# Designing an antibody against a Neisseria RelE/StbE family toxin

A helical surface that mixes greasy side chains with charged ones poses a double problem. A binder has to cover the leucines and isoleucines while offering partners to the neighbouring polar groups that it cuts off from water. The site on this Neisseria addiction module toxin, a RelE/StbE family protein, is such a surface.

The target sequence is: MLPVEWKLAARLDLIEIIDYIAQENPQAAEKMKRLLDDTAERLGEMPYINRRGRVAGTREKIAHRNYIIVYRITSDKVEILNIVHSRKNYPD

The starting antibody Fv is: VH: QVQLVQSGAEVKKPGSSVKVSCKASGGSFSSESVSWVRQAPGQGLEYLGWIRPGRGFTKYNEKFKGRVTITADKSTSTAYMELSSLRSEDTAVYYCARGEYTYLRRNPYFDYWGQGTMVTVSS VL: DVVMTQSPLSLPVTLGQPASISCRSSQSLELFDGLSLIYWFQQRPGQSPRRLIYKLMVRDSGVPDRFSGSGSGTDFTLKISRVEAEDVGVYYCMQQVNGQSTFGQGTKLEIK

Backbone model:
């Protein structure tokens, strides 16, 4: 089981998502925060199970119909790189 | 270029109402939020409320409960703030400010400000 | 209701020297892993406010790198590493919770 580290960009993505939802529905925002946080933490259990990402060396977890967790696996940890909207045409 | 242009200064009597306009250009009005903030002479900033024109959703500062109404007209890209039952302590500069949230840009609050509208309440 | 308290309210600074403005909230504003929705604004004399910092530490476009934001929990700081003449004005912190915004009282920065 690998430890999970949130990179700064991913942390900023999360608080932006929480803030956006909380403007209209604070309870939904808290549910989404827990879902994304829990989903990311579980990536350390079976890090290779999810599909490869668009960027070489990355993988994607569809955490919610609107949100995809982009991460990579290093020798000793899982790094959460971004949380992207499912309609976004990343990395561009 | 994003720009917020507000209506001109107003002089009002106690007990009346004022409606300040804020015309947005250079952005997508339906994806913006428009917030209203006031500043009494020599005082700090005080939040009044906001609207998301595309969704029609509004939220108000409880301090102004029942006196503030915020609306928007998407066809003219214009937001409005109406303050009723005016008192002398409502004398202030009223600002609109926008937030824009998109998949590509996440600057949701107060990134652009209007020039301000002076409202003077006096007998 | 979240109350934002700034200190100092008046800050005379020698040109070229650092400045530090504190903002304290009445409750923890932590959203995730030390990050909070804290904003800093500058209002130059006779002008509309201008956003400097959003999301605790992210500088807006065109804001000089001598401005930095930091903090966690209830204590937040705006630092100016080297004050310049154009920095004169009033600085406000602001928090956002559930679509409600609260400003600090403002800190007037002056060159002595």
């Amino acid at each position: 089981m690998l430890p999970v580290e949130w990179k700064l960009a991913a942390r900023l993505d999360l608080i932006e998502i929480i803030d956006y939802i909380a403007q209209e529905n604070p309870q939904a925002a808290e549910k989404m925060k827990r879902l994304l946080d829990d989903t990311a933490e579980r990536l350390g259990e079976m890090p290779y199970i999810n599909r490869r990402g668009r960027v070489a060396g990355t993988r994607e977890k569809i955490a919610h119909r609107n949100y995809i967790i982009v991460y990579r696996i290093t020798s000793d940890k899982v790094e959460i790189l971004n949380i992207v909207h499912s309609r976004k045409n990343y990395p561009d | 270029q994003v720009q917020l242009v507000q209506s001109g200064a107003e002089v009002k009597k106690p007990g009346s109402s004022v409606k300040v306009s804020c015309k947005a250009s250079g952005g997508s009005f339906s994806s913006e939020s428009v917030s209203w903030v006031r500043q009494a002479p020599g005082q700090g900033l005080e939040y009044l409320g906001w609207i998301r024109p595309g969704r029609g959703f509004t939220k108000y500062n409880e301090k102004f409960k029942g006196r503030v109404t915020i609306t928007a007209d998407k066809s003219t890209s214009t937001a409005y703030m109406e303050l009723s039952s005016l008192r002398s302590e409502d004398t202030a500069v009223y600002y609109c400010a926008r937030g824009e949230y998109t998949y590509l840009r996440r600057n949701p609050y107060f990134d652009y400000w209007g020039q301000g509208t002076m409202v003077t309440v006096s007998s | 209701d979240v109350v934002m308290t700034q200190s100092p309210l008046s800050l005379p600074v020698t040109l070229g020297q650092p400045a530090s403005i504190s903002c304290r909230s009445s409750q923890s504003l932590e959203l995730f892993d030390g990050l909070s929705l804290i904003y800093w604004f500058q209002q130059r004399p006779g002008q509309s406010p201008r956003r400097l910092i959003y999301k605790l530490m992210v500088r807006d476009s065109g804001v000089p790198d001598r401005f930095s934001g930091s903090g966690s929990g209830t204590d937040f700081t705006l630092k100016i590493s080297r004050v310049e003449a154009e920095d004169v004005g009033v600085y406000y912190c602001m928090q956002q919770v559930n679509g409600q915004s609260t400003f600090g009282q403002g800190t007037k920065l002056e060159i002595k």

Numbering runs sequentially along each chain, not by an antibody scheme. Binder residues are marked heavy or light, and unmarked residues belong to the target. Every structure and outcome here is a computed view of the interface, not a laboratory measurement. Each variant is built on the best design so far, the parent sequence, and its replacements are kept only if it improves on that parent.

1. The first variant combines heavy Tyr101Glu, light Met57Ile and light Val97Lys. The old tyrosine rests against Tyr20, while neither light residue has a steady partner. This variant is predicted to bind far more tightly than the starting design and becomes the parent sequence. Light Ile57 now meets Leu8, and heavy Glu101 only grazes Tyr20. Extra hydrophobic cover may help, but no single replacement can take the credit.

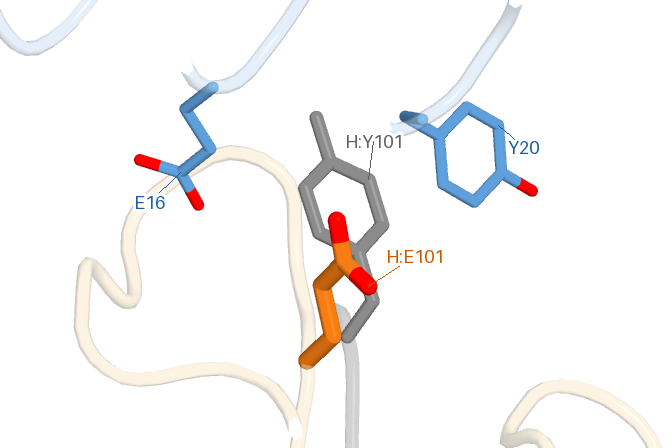
Heavy Tyr101Glu is shown near Glu16 and Tyr20, with the old side chain gray, the new one orange and target residues blue. Each close-up shows one of several predicted models, with close polar atoms joined by dashes; the text counts only contacts that most of the models share.

2. Heavy Arg106Ile and heavy Asn107Asp change residues with no steady contact, and light Asn98Glu changes one lying against Pro26. The variant is expected to leave the binder far less able to bind. Heavy Ile106 reaches Glu16 and Tyr20, and light Glu98 keeps Pro26, but heavy Tyr103 leaves His85 and heavy Tyr109 loses a hydrogen bond to Asp19. The new packing may come at the surrounding loop's expense.

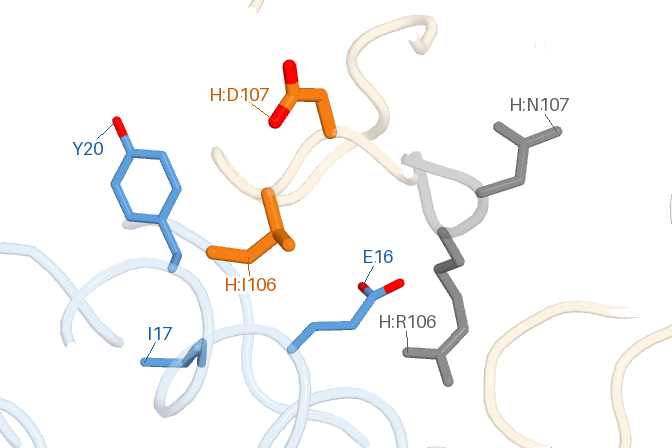
Heavy Arg106Ile and Asn107Asp appear with target Glu16, Ile17 and Tyr20, the old binder overlaid on the new pose.

3. Next come heavy Arg55Tyr, heavy Arg106Gly and light Ser36Arg. Heavy Arg55 forms a salt bridge with Glu24, heavy Arg106 has no regular partner, and light Ser36 brushes Ile15. Carrying these replacements, the binder forms a far weaker predicted interaction than the parent sequence. No reliable pose emerges, so the loss of a positive charge beside Glu24 is only a possible cause.

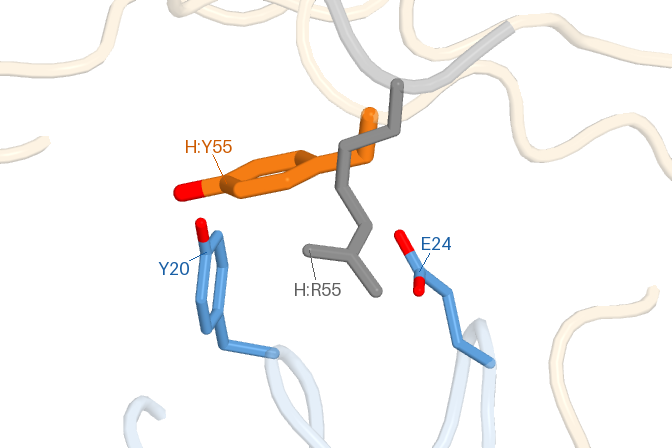
Heavy Arg55Tyr appears with Tyr20 and Glu24, the variant overlaid on the parent's pose.

4. This variant carries heavy Arg52Phe, heavy Glu101Ile and light Leu37Asn. The arginine touches Tyr20, hydrogen-bonds to Gln23 and pairs with Glu24; the glutamate grazes Tyr20; the leucine covers Ile15 and Asp19. It is predicted to bind far less tightly than the parent sequence. Its placement is uncertain, but phenylalanine cannot reproduce arginine's polar bonds, which may contribute.

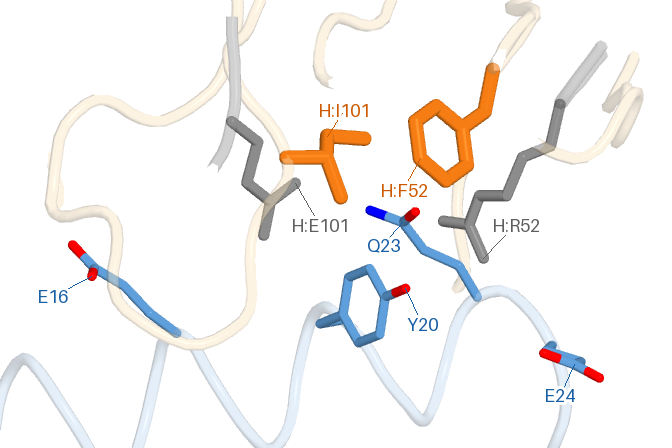
Heavy Arg52Phe and Glu101Ile are drawn with target Glu16, Tyr20, Gln23 and Glu24.

5. Heavy Arg106Lys, at a position without steady contact, joins light Asp33Thr and light Leu35Asn. The aspartate forms a salt bridge with Arg11, and the leucine lies across Arg11, Leu12 and Ile15. The variant is expected to leave the binder much less able to bind. The pose moves, taking light Thr33 to Ile15, Ile18 and Asp19, while light Asn35 retains only Ile15. A polar amide probably covers this greasy patch poorly.

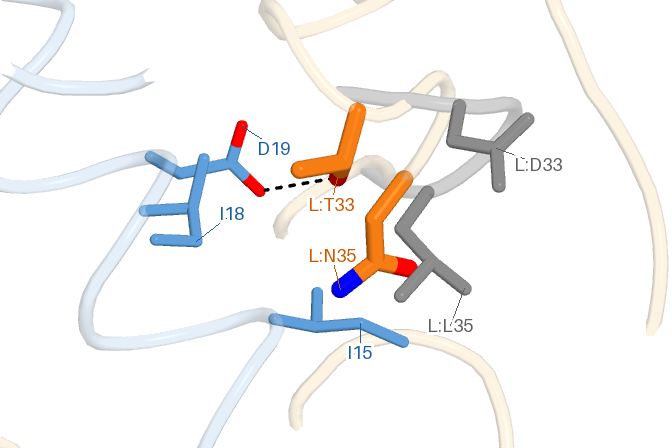
Light Leu35Asn and Asp33Thr appear with target Ile15, Ile18 and Asp19, the old binder overlaid on the new pose.

6. Heavy Arg52Tyr replaces the arginine engaging Tyr20, Gln23 and Glu24. Heavy Glu101Asn and light Gly99Glu alter residues that skim Tyr20 and Gln23, respectively. With these, the modelled interaction is far weaker than that of the parent sequence, and no dependable pose is found. Both aromatic replacements at heavy 52 fare badly, suggesting that the arginine matters, though both variants also change heavy 101.

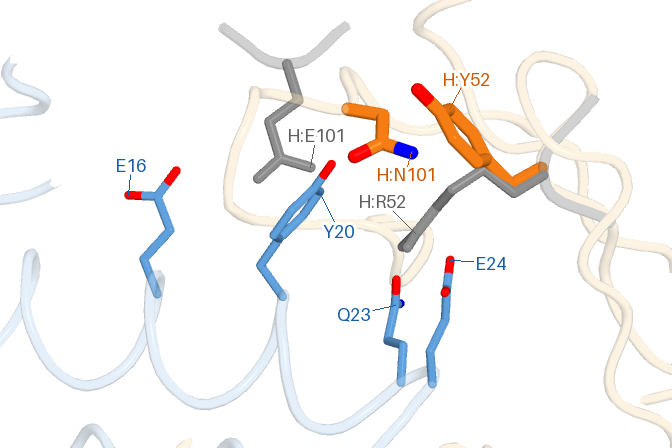
Heavy Arg52Tyr and Glu101Asn appear with target Glu16, Tyr20, Gln23 and Glu24, the variant overlaid on the parent's pose.

7. Heavy Glu101Tyr and heavy Arg106Gly alter residues with little or no contact. Light Leu31Tyr replaces one that touches Ile15 and makes a backbone hydrogen bond to Lys33. This variant is predicted to bind less tightly than the parent sequence. In a shifted pose, light Tyr31 keeps Ile15 but bonds to Asp19 instead of Lys33, and heavy Tyr109 loses Asp19. The larger ring may displace the binder.

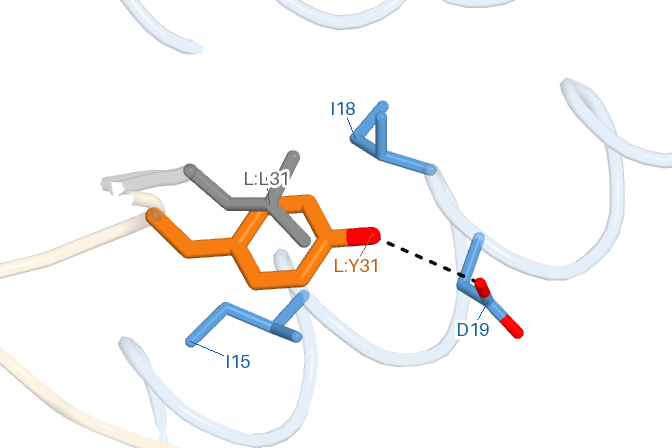
Light Leu31Tyr is shown with Ile15, Ile18 and Asp19.

8. Light Leu31Gln, light Val58Leu and light Asn98Trp come together. The old leucine contacts Ile15 and Lys33, the valine Leu12, and the asparagine Pro26. The variant is expected to leave the binder less able to bind. The pose changes, with light Trp98 settling on Asp19 and Ala22 while the other new residues lose steady contact. The tryptophan's packing apparently fails to repay those losses.

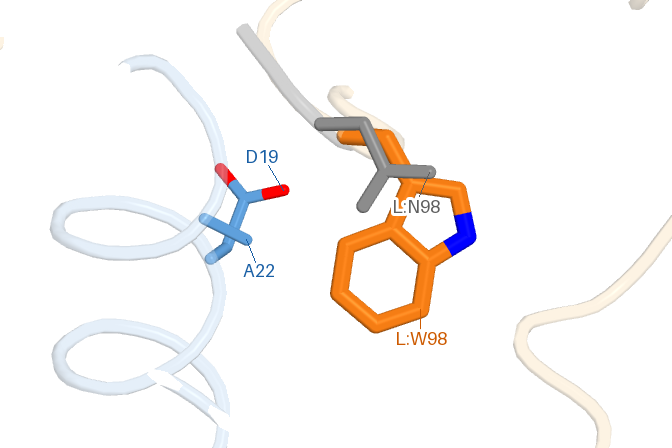
Light Asn98Trp appears with Asp19 and Ala22, the old binder overlaid on the new pose.

9. Here the replacements are heavy Arg105Gly, light Leu31Ile and light Asp33Gln. The arginine grazes Glu16, the leucine contacts Ile15 and Lys33, and the aspartate pairs with Arg11. Carrying them, the binder forms a stronger predicted interaction, and this variant becomes the parent sequence. Light Ile31 adds Ile18, light Gln33 trades the salt bridge for contact with Trp6, and both keep their backbone hydrogen bonds. Light Leu35 also reaches Leu8. Broader packing plausibly outweighs the lost charge pair, although the replacements are not tested separately.

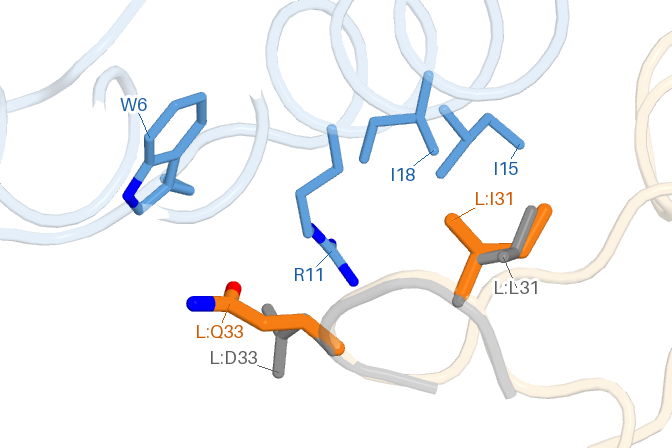
Light Leu31Ile and Asp33Gln are drawn with target Trp6, Arg11, Ile15 and Ile18.

10. Heavy Lys59Ser accompanies light Phe32Ile and light Val58Glu. The lysine bonds to the backbone of Gln23, the phenylalanine spans Trp6, Arg11, Leu14 and Asp37, and the valine touches Leu12. This variant is predicted to bind far less tightly than the parent sequence. The binder shifts: heavy Ser59 and light Glu58 lose the old contacts, and light Ile32 sits on Leu14, Ile15 and Lys33. Isoleucine probably lacks the ring's reach, and glutamate is a poor match for Leu12.

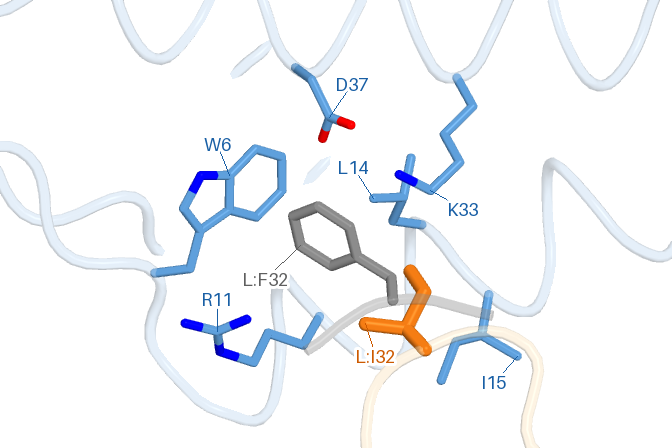
Light Phe32Ile is shown with Trp6, Arg11, Leu14, Ile15, Lys33 and Asp37.

11. Heavy Phe57Asn, light Phe32Leu and light Asn98Trp replace residues resting on Glu24, the Trp6 patch and Pro26, respectively. The variant is expected to leave the binder far less able to bind. Heavy Asn57 hydrogen-bonds to Glu24 and light Trp98 meets Ile18 and Ala22, but light Leu32 holds only Arg11 and Leu14. Light Ile31 also loses Ile18 and Lys33, hinting that the phenylalanine helps seat its loop.

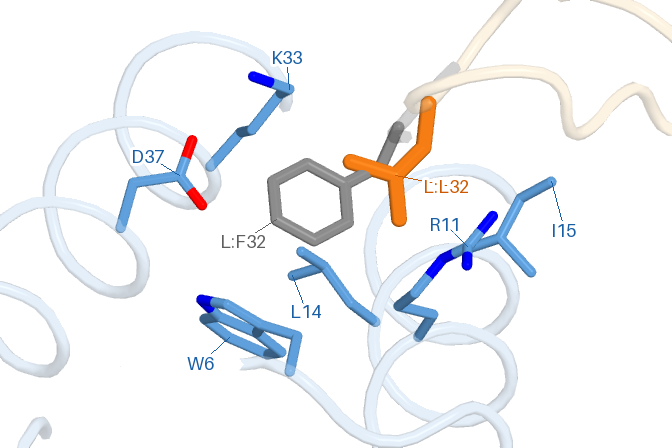
Light Phe32Leu is drawn with Trp6, Arg11, Leu14, Ile15, Lys33 and Asp37.

12. This variant combines heavy Tyr109Pro, light Gln33Asp and light Asn98Glu. The tyrosine hydrogen-bonds to Gln23, the glutamine contacts Trp6 and Arg11, and the asparagine touches Pro26. The computed interaction is weaker than that of the parent sequence. Light Asp33 regains its salt bridge but loses Trp6 and the backbone bond to Arg11, while heavy Pro109 makes no steady contact. The charge pair seems insufficient compensation.

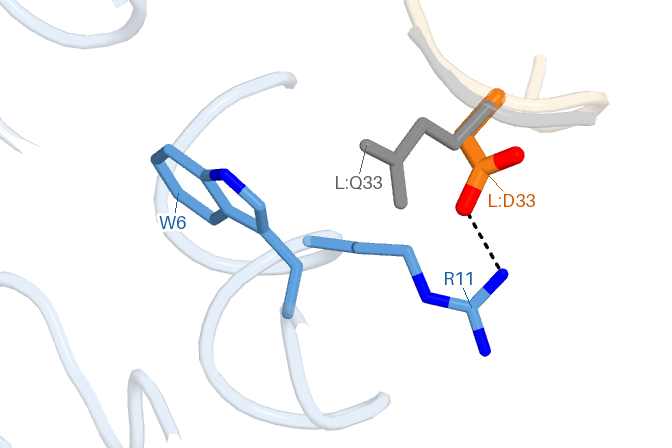
Light Gln33Asp appears beside Trp6 and Arg11.

13. Heavy Thr102Arg and heavy Asn107Arg change residues with little or no contact. Light Lys55Met replaces a lysine that lies along Leu12 and Ile15 and pairs with Glu16. The variant is predicted to bind about as tightly as the parent sequence, which stays in place. Light Met55 touches the same residues without a salt bridge, suggesting that lysine's hydrocarbon stem supplies much of its value.

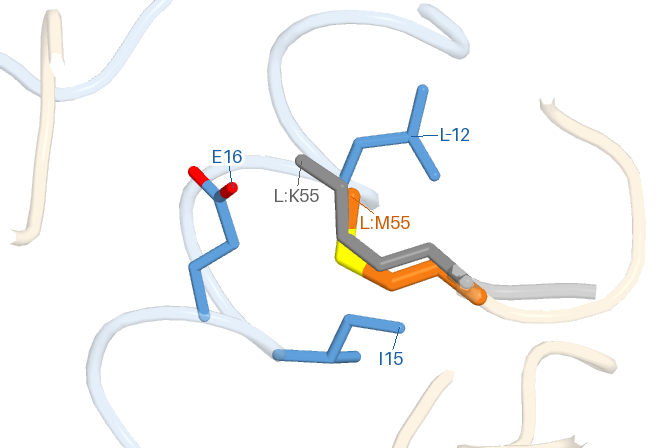
Light Lys55Met is shown with Leu12, Ile15 and Glu16.

14. Heavy Gly105Glu and heavy Arg106Ser join light Phe32Val. In this parent the glycine skims Glu16, the arginine touches Glu16 and pairs with Asp13, and the phenylalanine covers the Trp6 patch. The variant is expected to leave the binder far less able to bind. Light Val32 gains Ile15 but misses Trp6 and Asp37, the Asp13 salt bridge disappears, and heavy Leu104 leaves Asp13 and Ile17. Losses on both chains probably contribute.

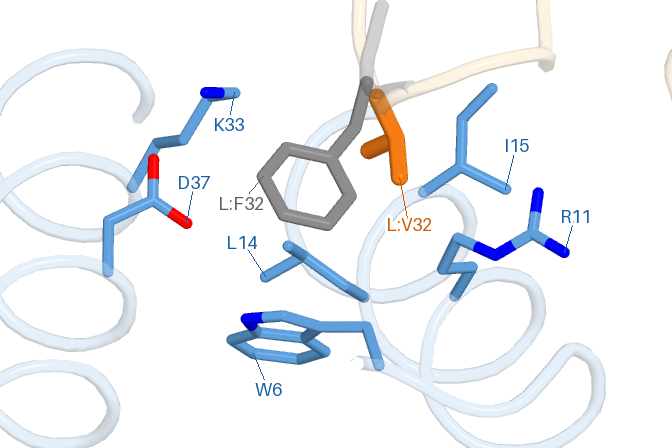
Light Phe32Val appears with Trp6, Arg11, Leu14, Ile15, Lys33 and Asp37.

15. Light Gln33Asp, light Gln96Arg and light Asn98Tyr come next. The first position contacts Trp6 and Arg11, the second hydrogen-bonds to Asp19, and the third touches Pro26. Carrying these replacements, the binder forms a far weaker predicted interaction than the parent sequence. Light Arg96 bonds to Gln23, light Tyr98 takes up Asp19 and Ala22, and light Asp33 scarcely reaches Arg11. The pose has moved, perhaps to accommodate the bulkier side chains.

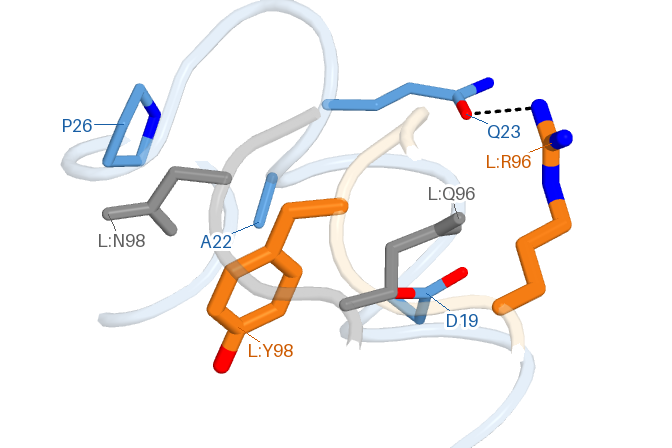
Light Asn98Tyr and Gln96Arg are drawn with target Asp19, Ala22, Gln23 and Pro26.

16. Heavy Tyr103Thr comes with light Asn98Thr and light Gly99Ser. The tyrosine rests on His85, the asparagine on Pro26, and the glycine brushes Ala22 and Gln23. This variant is predicted to bind about as tightly as the parent sequence and is not kept. Heavy Thr103 only skims His85 and Lys88, and light Thr98 leaves Pro26, so those contacts appear to contribute little.

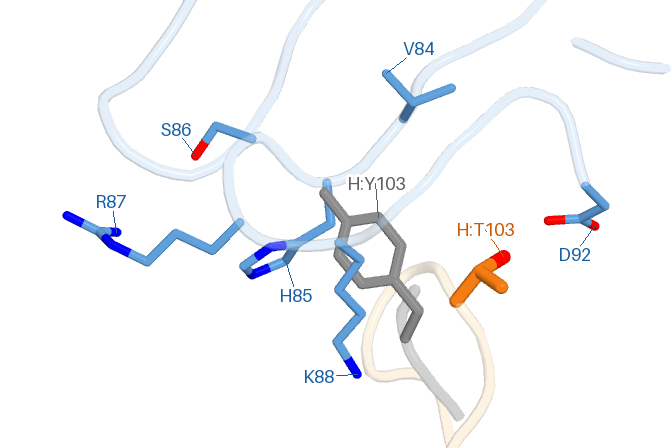
Heavy Tyr103Thr is shown with Val84, His85, Ser86, Arg87, Lys88 and Asp92.

The best design overall is variant 9, which has a confidently modelled interface and is predicted to bind far better than the start. It carries heavy Tyr101Glu and Arg105Gly, with light Leu31Ile, Asp33Gln, Met57Ile and Val97Lys.

Its sequence is: VH: QVQLVQSGAEVKKPGSSVKVSCKASGGSFSSESVSWVRQAPGQGLEYLGWIRPGRGFTKYNEKFKGRVTITADKSTSTAYMELSSLRSEDTAVYYCARGEETYLGRNPYFDYWGQGTMVTVSS VL: DVVMTQSPLSLPVTLGQPASISCRSSQSLEIFQGLSLIYWFQQRPGQSPRRLIYKLIVRDSGVPDRFSGSGSGTDFTLKISRVEAEDVGVYYCMQQKNGQSTFGQGTKLEIK

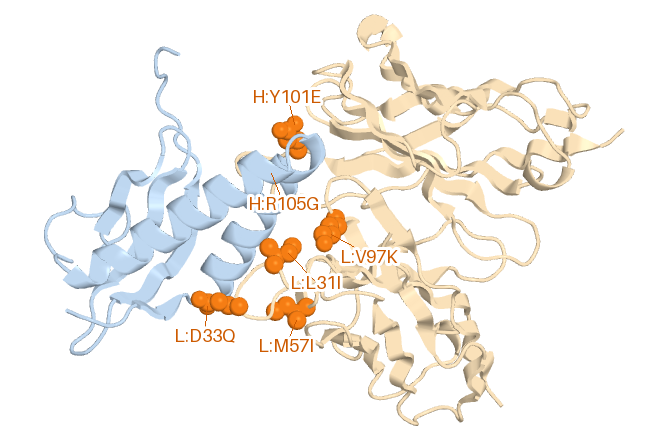
The whole final complex shows the target in pale blue and the binder in pale orange, with side chains that differ from the start as orange spheres.

What this target wants has to be inferred from grouped replacements, but the predictions favor broad, mostly hydrophobic cover from the light chain. Light Phe32 spans Trp6, Arg11, Leu14 and Asp37, flanked by light Ile31 on Ile15 and Ile18 and by neutral light Gln33 on Trp6 and Arg11. Aliphatic side chains at light 35, 57 and 58 cover the Leu8 and Leu12 patch. Farther along the helix, the predictions favor polar partners: heavy Arg52 and Arg55 for target Glu24, heavy Lys59 and Tyr109 for target Gln23, and light Gln96 for target Asp19.

Methionine at light 55 and threonine at heavy 103 or light 98 appear tolerated. The predictions disfavor smaller aliphatic residues at light 32, aromatics in place of the arginines facing Glu24, polar replacements over the hydrophobic patch, and large rings at light 98. Above all, they favor adding contact within the existing pose, since every variant that shifts it is predicted to bind less well.